# A helical minibinder against a DUF4174 domain-containing protein

The surface that the binder covered on its target, a DUF4174 domain-containing protein, was built from helices, strands and a loop. Much of it was nonpolar, with an acidic side chain and several hydroxyl groups among the hydrophobic residues. All structures and effects described here came from computation, not from experiment.

Target sequence: MKIKLSVFTAVFVASLSGASLAQDVTVDPPAVVTVDPAQMIRPAAEVTLDEFLWIKRPVVVFADNPADPRYVEQMDLLTSRLDPLDERDVVIITDTDPKARSAVRQELRPRGFSLTVLTKDGTIIFRSPAPRSEREISAAIDAVPLRRQEIRDRLNTVRE

Starting sequence of the 64-residue binder: NEEAKKEIRSVVKELFRKNKNMTLSQAWTEIAKYLDKKGLGYLLDDAAFLIVKSEYDKHQEEQQ

The two are predicted to dock like this:
């Protein structure tokens, strides 16, 4: 069931282009799919963490204001390496307005700048008061048992 | 909304033209100031950030 959900999630994202997938850029591309940054980044005010359970890994970037240099550095680090994050089913969630009291902020309760990375089951992998590189985030994700099983399942599916 | 994106891109291009060593954080701060002065602070969102970053990356590329 969870294996089918992971595969379905990838297929469902592709099928948001719809039953009309034949109208998409399916021009037998041998190249790696380039991710659209605008589709990976969601404002905290527009989402809940629950909607990503068993679908995506939230990478949540909090700041008290959008001009915080740590926020800008973190967003630069993430948006410079989106393909490795997309491969890990990451969704980037942004919140630079504590006054909005987003559901995400109320659940995670950050102080100042905060990076919080969660597994697909909603468990926090880590929190950081300072920016982290994509490589550091990916390494932390890959060390989680749920991710190790996911990789094993994908290898079996792709080879067959 | 597309007009706002065009305006942000135009302002960012000018910022980098006037200061070739401006960092991404500095450019973002200047965009925040620009929008705030016009009463358009609500436009300082993820889409605006991606525009500023896109122009910053182009600017970095052009200097090499």
């Amino acid at each position: 069931m969870k294996i089918k959900l992971s595969v379905f999630t990838a297929v469902f994202v592709a099928s948001l282009s719809g039953a009309s997938l034949a109208q998409d850029v399916t021009v037998d591309p041998p190249a790696v799919v380039t991710v659209d940054p605008a589709q990976m980044i969601r404002p905290a005010a527009e989402v809940t963490l629950d909607e990503f359970l068993w679908i995506k890994r939230p990478v949540v970037v909090f700041a008290d204001n959008p001009a915080d240099p740590r926020y800008v550095e973190q967003m630069d680090l993430l948006t410079s390496r989106l393909d490795p994050l997309d491969e890990r089913d990451v969704v980037i969630i942004t919140d630079t307005d504590p006054k909005a009291r987003s559901a995400v902020r109320q659940e995670l309760r950050p102080r100042g700048f905060s990076l919080t990375v969660l597994t697909k089951d909603g468990t926090i992998i880590f929190r950081s008061p300072a920016p982290r590189s994509e490589r550091e985030i990916s390494a932390a994700i890959d060390a989680v048992p749920l991710r190790r099983q996911e990789i094993r399942d994908r290898l079996n599916t792709v080879r067959e | 909304n597309e007009e706002a994106k065009k305006e942000i891109r135009s302002v960012v291009k000018e910022l980098f033209r006037k200061n070739k060593n401006m960092t991404l954080s500095q450019a973002w701060t200047e965009i925040a100031k620009y929008l705030d002065k016009k009463g358009l602070g609500y436009l300082l969102d993820d889409a605006a950030f991606l525009i500023v970053k896109s122009e910053y990356d182009k600017h970095q590329e052009e200097q090499q």

Each variant was made from, and compared with, the best design found up to that point, called the parent sequence.

## Helices 2 and 3 against the target's helical face

The first substitution, F49I, replaced a phenylalanine in binder helix 3 that rested on target Met75. Compared with the parent sequence, the variant showed a large loss of predicted affinity. No binding arrangement could be modelled reliably. An aromatic ring offers methionine a broad surface, which the shorter, branched isoleucine probably could not supply.

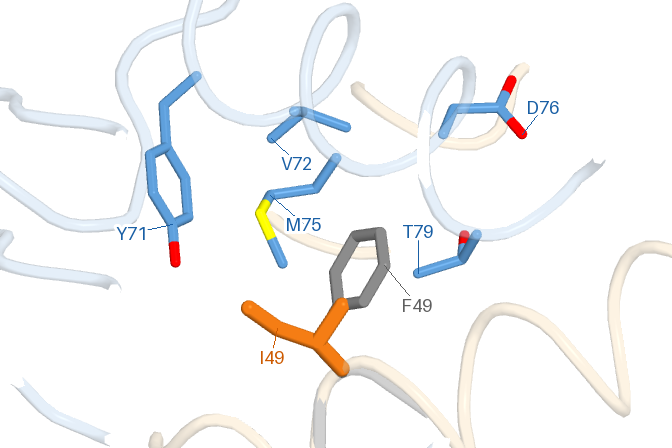
F49I is overlaid on the parent pose near target Val72, Met75 and Thr79, with the old side chain gray, the new one orange and target residues blue. These views use one predicted model apiece and draw its polar contacts as dashes; the description keeps to bonds found in a majority of the models.

The next variant combined F49S with L50I, changing the ring on target Met75 and a leucine that lay against target Pro37 and Ile41. Calculations indicated that the pair strongly disfavored complex formation. The binder's placement became uncertain. Serine would leave Met75 largely uncovered, although its effect could not be separated from that of the isoleucine.

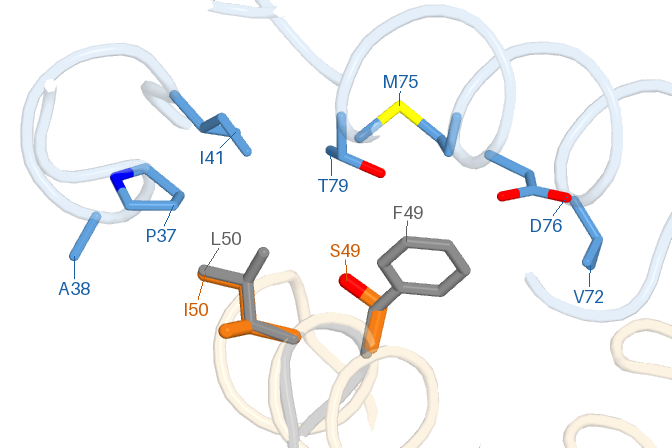
F49S and L50I are overlaid on the parent pose near target Pro37, Ile41 and Met75.

In binder helix 2, L24F and W28R were made together. Leu24 had contacted target Val72 and Asp76, while Trp28 had touched Val72 and hydrogen-bonded to the backbone of target Pro66. Put simply, this variant was predicted to bind far worse. It gave no dependable complex. Both side chains had met Val72, so either a rigid ring at 24 or a charge at 28 might have disturbed that patch.

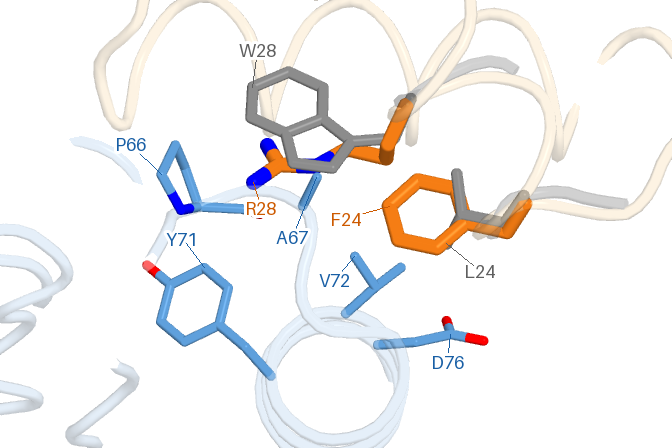
L24F and W28R are superimposed on the parent pose beside target Pro66, Val72 and Asp76.

W28Y and F49V altered the binder's tryptophan at target Pro66 and Val72 and its phenylalanine at target Met75. With these substitutions, the modelled complex appeared much less stable than that of the parent sequence. Its contacts could not be trusted. Valine, like isoleucine, may have been too short to cover Met75, but this variant alone could not assign the loss to either change.

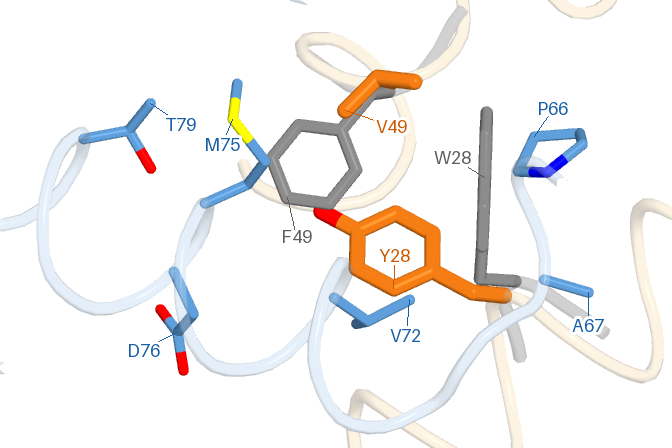
W28Y and F49V are placed on the parent pose near target Pro66, Val72 and Met75.

F49N was then paired with K53T. Binder Phe49 had covered Met75, and Lys53 had lain along target Asp76 and Thr79, forming a salt bridge with Asp76 and a hydrogen bond with target Ser80. Relative to the parent sequence, the pair produced far looser predicted binding. No clear binding mode emerged. Asparagine is a poor partner for methionine, and threonine lacks lysine's reach and charge, so both may have contributed.

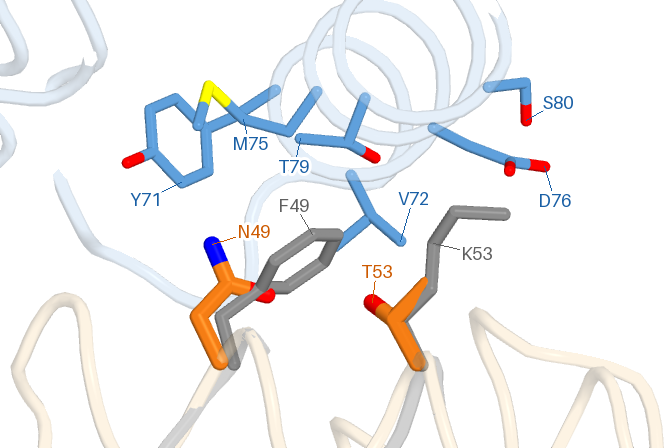
F49N and K53T are overlaid on the parent pose beside target Met75, Asp76, Thr79 and Ser80.

S25G removed a serine side chain in binder helix 2 that only grazed target Pro69 and Val72. When binding was assessed, the variant was predicted to bind much less strongly than the parent sequence. The binder had no well-defined position. So faint a contact hardly explained the result, but glycine's flexibility may have destabilized the helix.

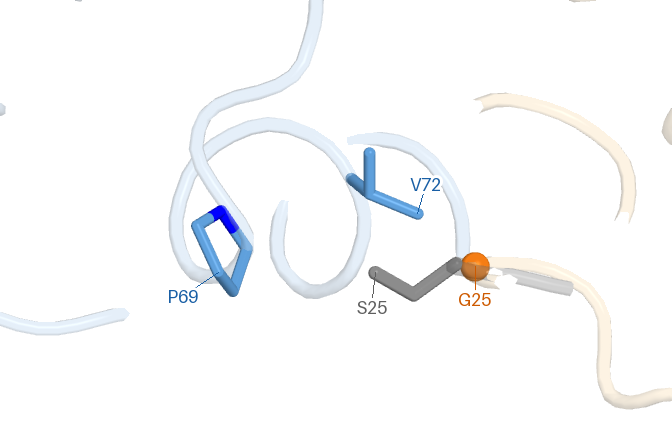
S25G is shown with target Pro69 and Val72.

## The connecting loop and its flanking helices

L44A and L50F changed two binder leucines, one in the loop against target Pro66 and one in helix 3 against target Pro37 and Ile41. The variant showed a steep drop in computed affinity from the parent sequence. No convincing complex was obtained. Alanine may have left a gap at Pro66, phenylalanine may have crowded its site, or both.

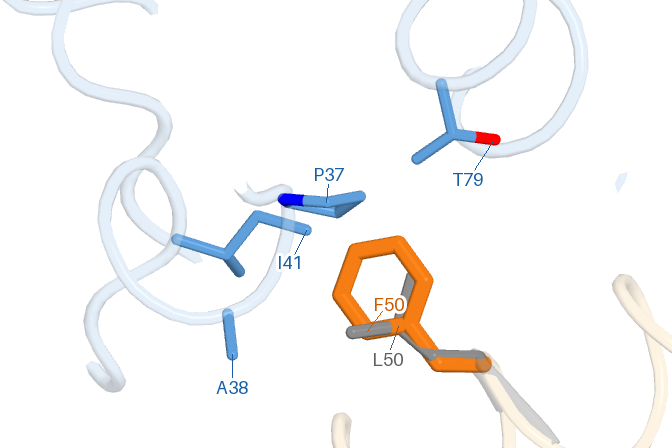
L50F is overlaid on the parent pose near target Pro37, Ala38 and Ile41.

L24F was next made alone, replacing the binder leucine that met target Val72 and Asp76. According to the calculations, it strongly disfavored complex formation. The binding geometry was unresolved. This substitution was therefore damaging even without W28R, perhaps because a flat, bulky ring did not fit the space that leucine occupied.

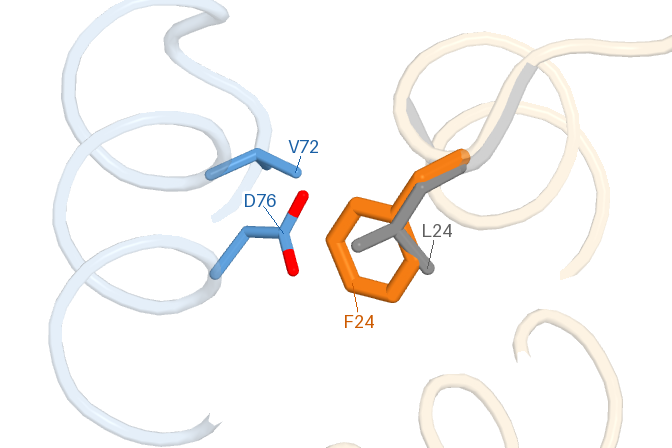
L24F is superimposed on the parent pose beside target Val72 and Asp76.

L50I and K53F exchanged the binder's leucine at target Pro37 and Ile41 and its lysine at target Asp76, Thr79 and Ser80. In short, the variant was expected to bind far worse. It could not be positioned with any certainty. Phenylalanine can form neither the salt bridge nor the hydrogen bond, and isoleucine branches closer to the backbone than leucine, so either could have been responsible.

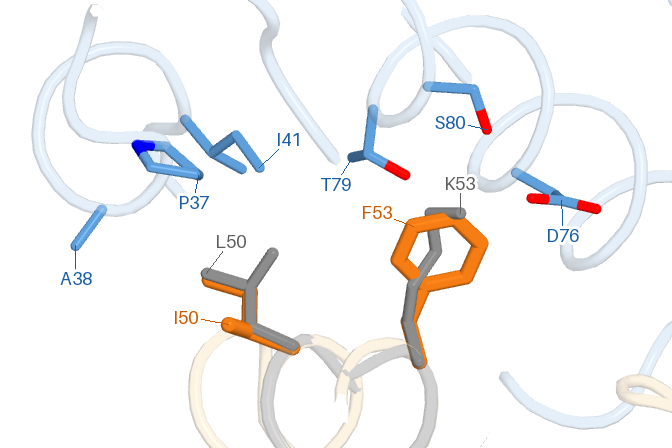
L50I and K53F are placed on the parent pose near target Pro37, Ile41, Asp76 and Ser80.

W28S and L50M replaced the binder's tryptophan beside target Pro66 and Val72 and its leucine beside target Pro37 and Ile41. The computed complex carrying both appeared far less stable than that of the parent sequence. No reliable contacts could be read from it. Serine was probably too small to cover Val72, though the flexible methionine at 50 may also have carried a cost.

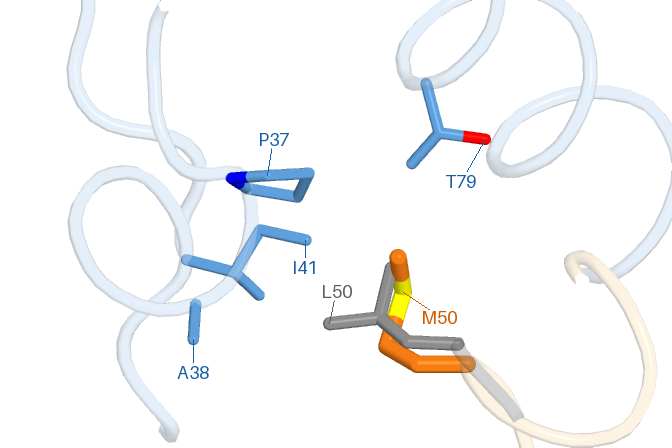
L50M is overlaid on the parent pose beside target Pro37, Ala38 and Ile41.

W28Y was then made alone, replacing the binder indole that touched target Val72 and hydrogen-bonded to the Pro66 backbone. Compared with the parent sequence, it produced tighter predicted binding. Tyr28 lost the hydrogen bond but lay against target Pro66, Ala67 and Val72, suggesting that fit mattered more here than the polar bond. In hindsight, this pointed to F49V as the likely cause of the loss when the two were combined. W28Y was carried forward into the parent sequence.

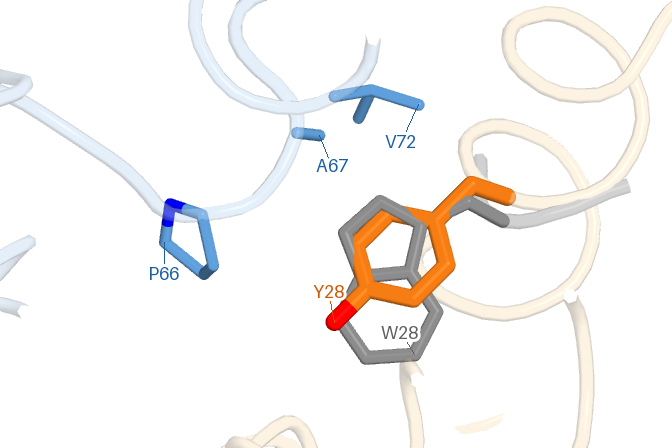
W28Y is shown with target Pro66, Ala67 and Val72.

L44V and D46E followed. Binder Leu44 had contacted target Pro66, while Asp46 had sat against Ile41 and Thr94 in the target's strands and hydrogen-bonded to Thr94. On assessment, the variant was predicted to bind much less strongly than the parent sequence. Its orientation on the target was doubtful. Although both substitutions preserved chemical character, valine may have fallen short of Pro66, or the longer glutamate may have misplaced its carboxylate.

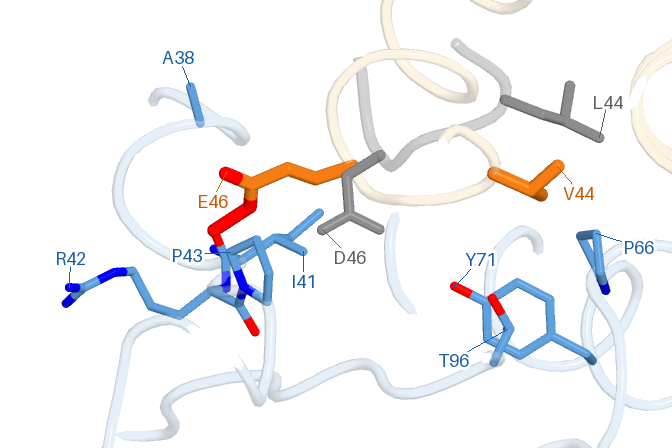
L44V and D46E are shown with target residues including Ile41, Arg42, Pro43 and Pro66.

## The interface center and its margins

S25V and T29A changed two residues of binder helix 2. Ser25 had brushed target Pro69 and Val72, and Thr29 had made only slight contact with target Ala67. In comparison to the parent sequence, the variant showed a gain in predicted affinity. Val25 now packed against Pro69 and Val72, whereas Ala29 made no persistent contact. Filling that nonpolar patch was a plausible explanation, but neither substitution was tested alone. Both joined W28Y in the parent sequence.

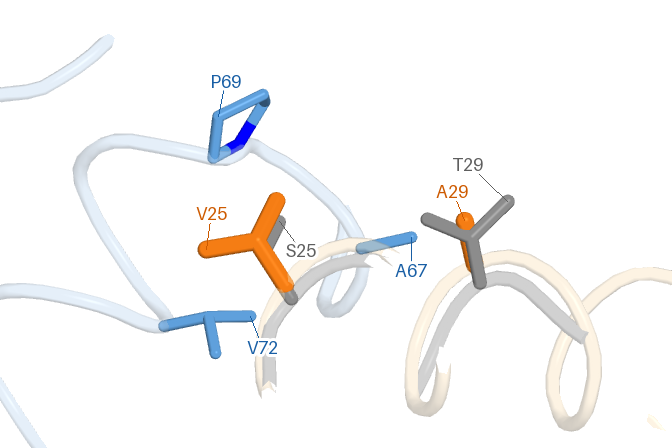
S25V and T29A are shown with target Ala67, Pro69 and Val72.

L50Q replaced a binder leucine that, in this parent sequence, touched target Pro37, Ala38 and Ile41. Calculations indicated that it strongly disfavored complex formation. No trustworthy arrangement remained. Glutamine is close to leucine in size, but its amide would probably give up water without finding a partner among these nonpolar side chains.

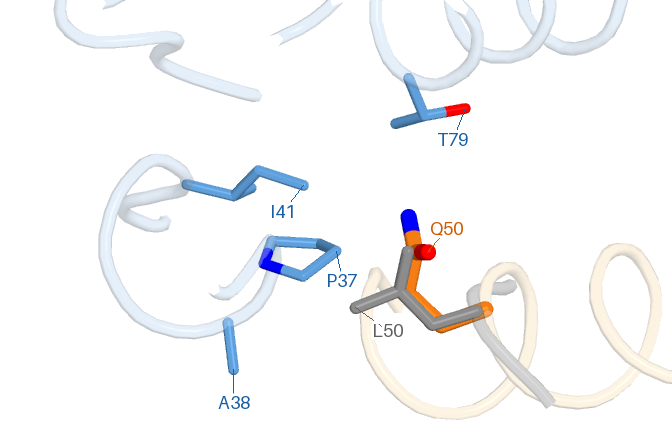
L50Q is overlaid on the parent pose near target Pro37, Ala38 and Ile41.

V11K in binder helix 1 and Y42Q in the loop altered residues with no lasting contact with the target. The upshot was a variant predicted to bind about as well as the parent sequence. Neither new side chain engaged the target, which probably explained the tolerance. The substitutions were not kept.

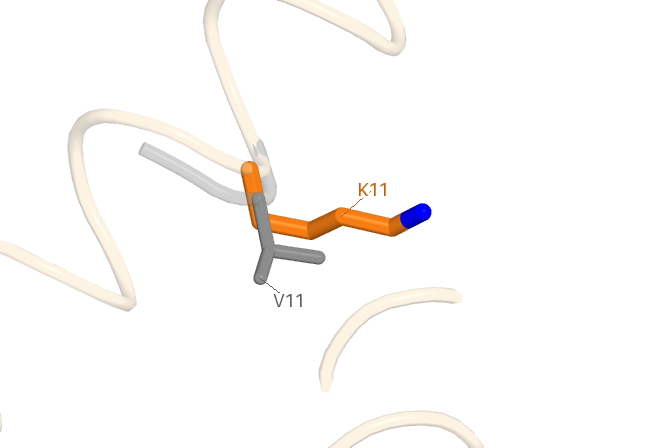
V11K is shown, with no target residue near enough to be drawn.

A32I enlarged an alanine in binder helix 2 that only just reached target Ala67. With isoleucine there, the modelled complex appeared much less stable than that of the parent sequence. Its structure was uncertain. The light contact of alanine may have reflected a narrow gap beside the target loop, with no room for a branched side chain.

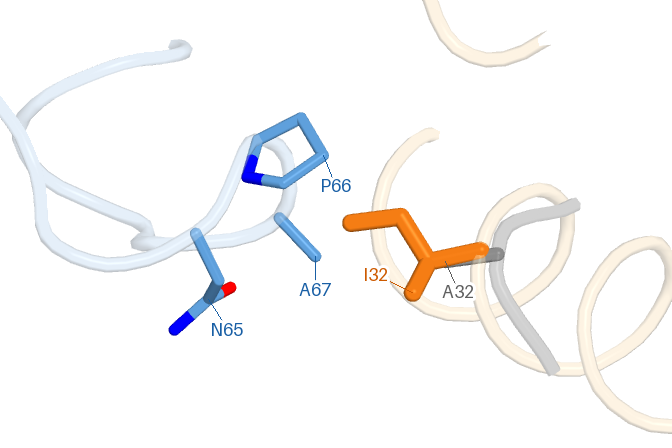
A32I is superimposed on the parent pose beside target Asn65, Pro66 and Ala67.

A29V changed the binder alanine one helical turn earlier, which had no regular partner on the target. Relative to the parent sequence, it produced far looser computed binding. No credible complex was found, and lost contacts could not account for this. Valine, like the original threonine, is branched at its beta carbon and may have suited the helix less well than alanine.

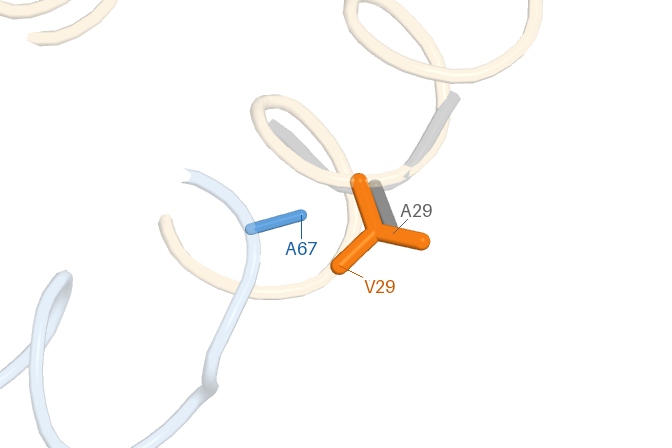
A29V is placed on the parent pose near target Ala67.

L24K put a lysine in place of the binder leucine lying on target Val72 and Asp76. Evaluated for binding, the variant was predicted to hold the target much less strongly than the parent sequence. Its binding mode was undetermined. Any attraction to Asp76 apparently failed to offset the loss of leucine's packing, perhaps because binder Lys53 already paired with that acid.

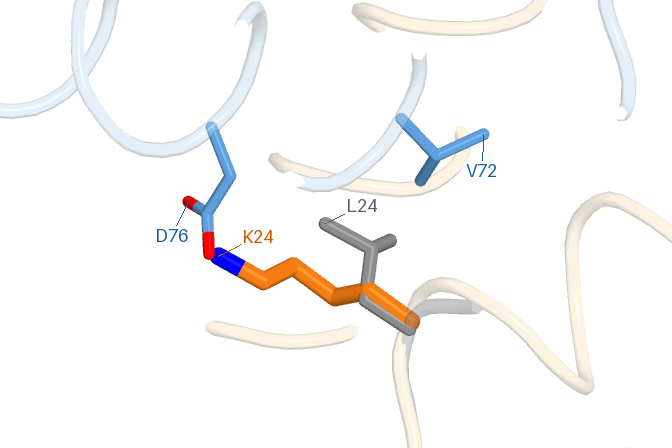
L24K is overlaid on the parent pose beside target Val72 and Asp76.

Y28M replaced the binder tyrosine that contacted target Pro66, Ala67 and Val72. Compared with the parent sequence, the variant gained predicted affinity. Met28 packed only against Val72, and binder Leu50 lost its contact with target Ala38, so the contacts did not explain the gain. A flexible nonpolar side chain may have settled against Val72 with less strain. The substitution was kept.

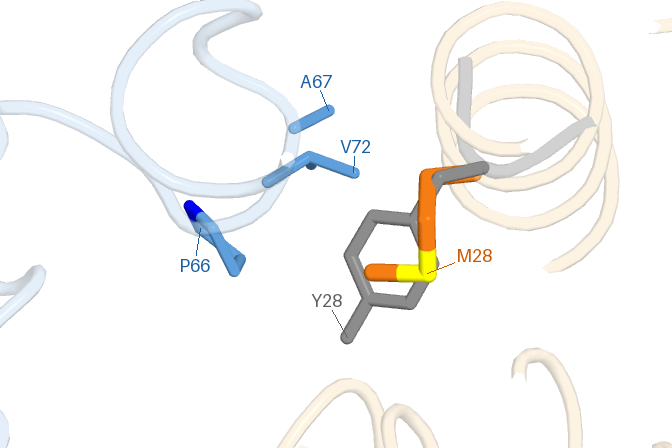
Y28M is shown with target Pro66, Ala67 and Val72.

## The interface as a whole

The best design carried S25V, W28M and T29A relative to the starting sequence, and it was predicted to bind far better than that sequence, with a confidently modelled interface.

Final binder sequence: NEEAKKEIRSVVKELFRKNKNMTLVQAMAEIAKYLDKKGLGYLLDDAAFLIVKSEYDKHQEEQQ

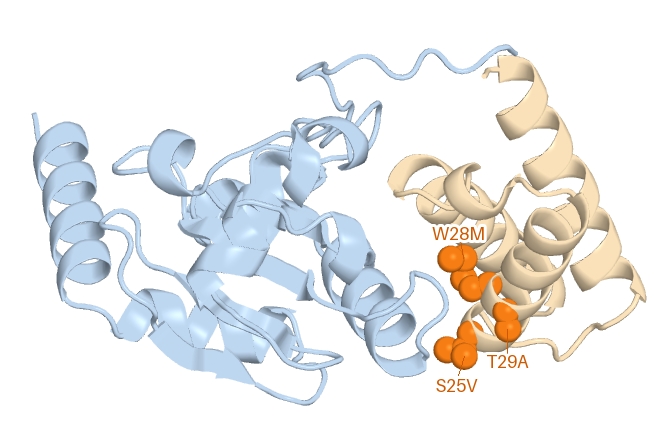
The final complex is shown with the target pale blue, the binder pale orange and the side chains from S25V, W28M and T29A as orange spheres.

In binder helix 2, the predictions favored nonpolar side chains of moderate size around target Val72: leucine at 24, valine at 25 and methionine at 28. Position 28 needed neither a ring nor a hydrogen bond, since methionine outperformed tyrosine, which had outperformed tryptophan. Near target Ala67, alanine was preferred to branched residues at 29 and 32, although the benefits of Val25 and Ala29 over the starting residues were seen only together.

In the loop and helix 3, the predictions favored keeping Leu44 on target Pro66, Asp46 bonded to Thr94, the Phe49 ring on Met75, Leu50 on Pro37 and Ile41, and Lys53 paired with Asp76 and Ser80. The evidence for positions 44, 46 and 53 was less direct, because they were changed only in double variants. Binder Asp57 lay near the like charge of target Asp76, a possible repulsion that went untested.

The changes to avoid, by these predictions, were a ring or a positive charge at 24, glycine at 25, branched bulk at 29 or 32, loss of the ring at 49 and a polar side chain at 50.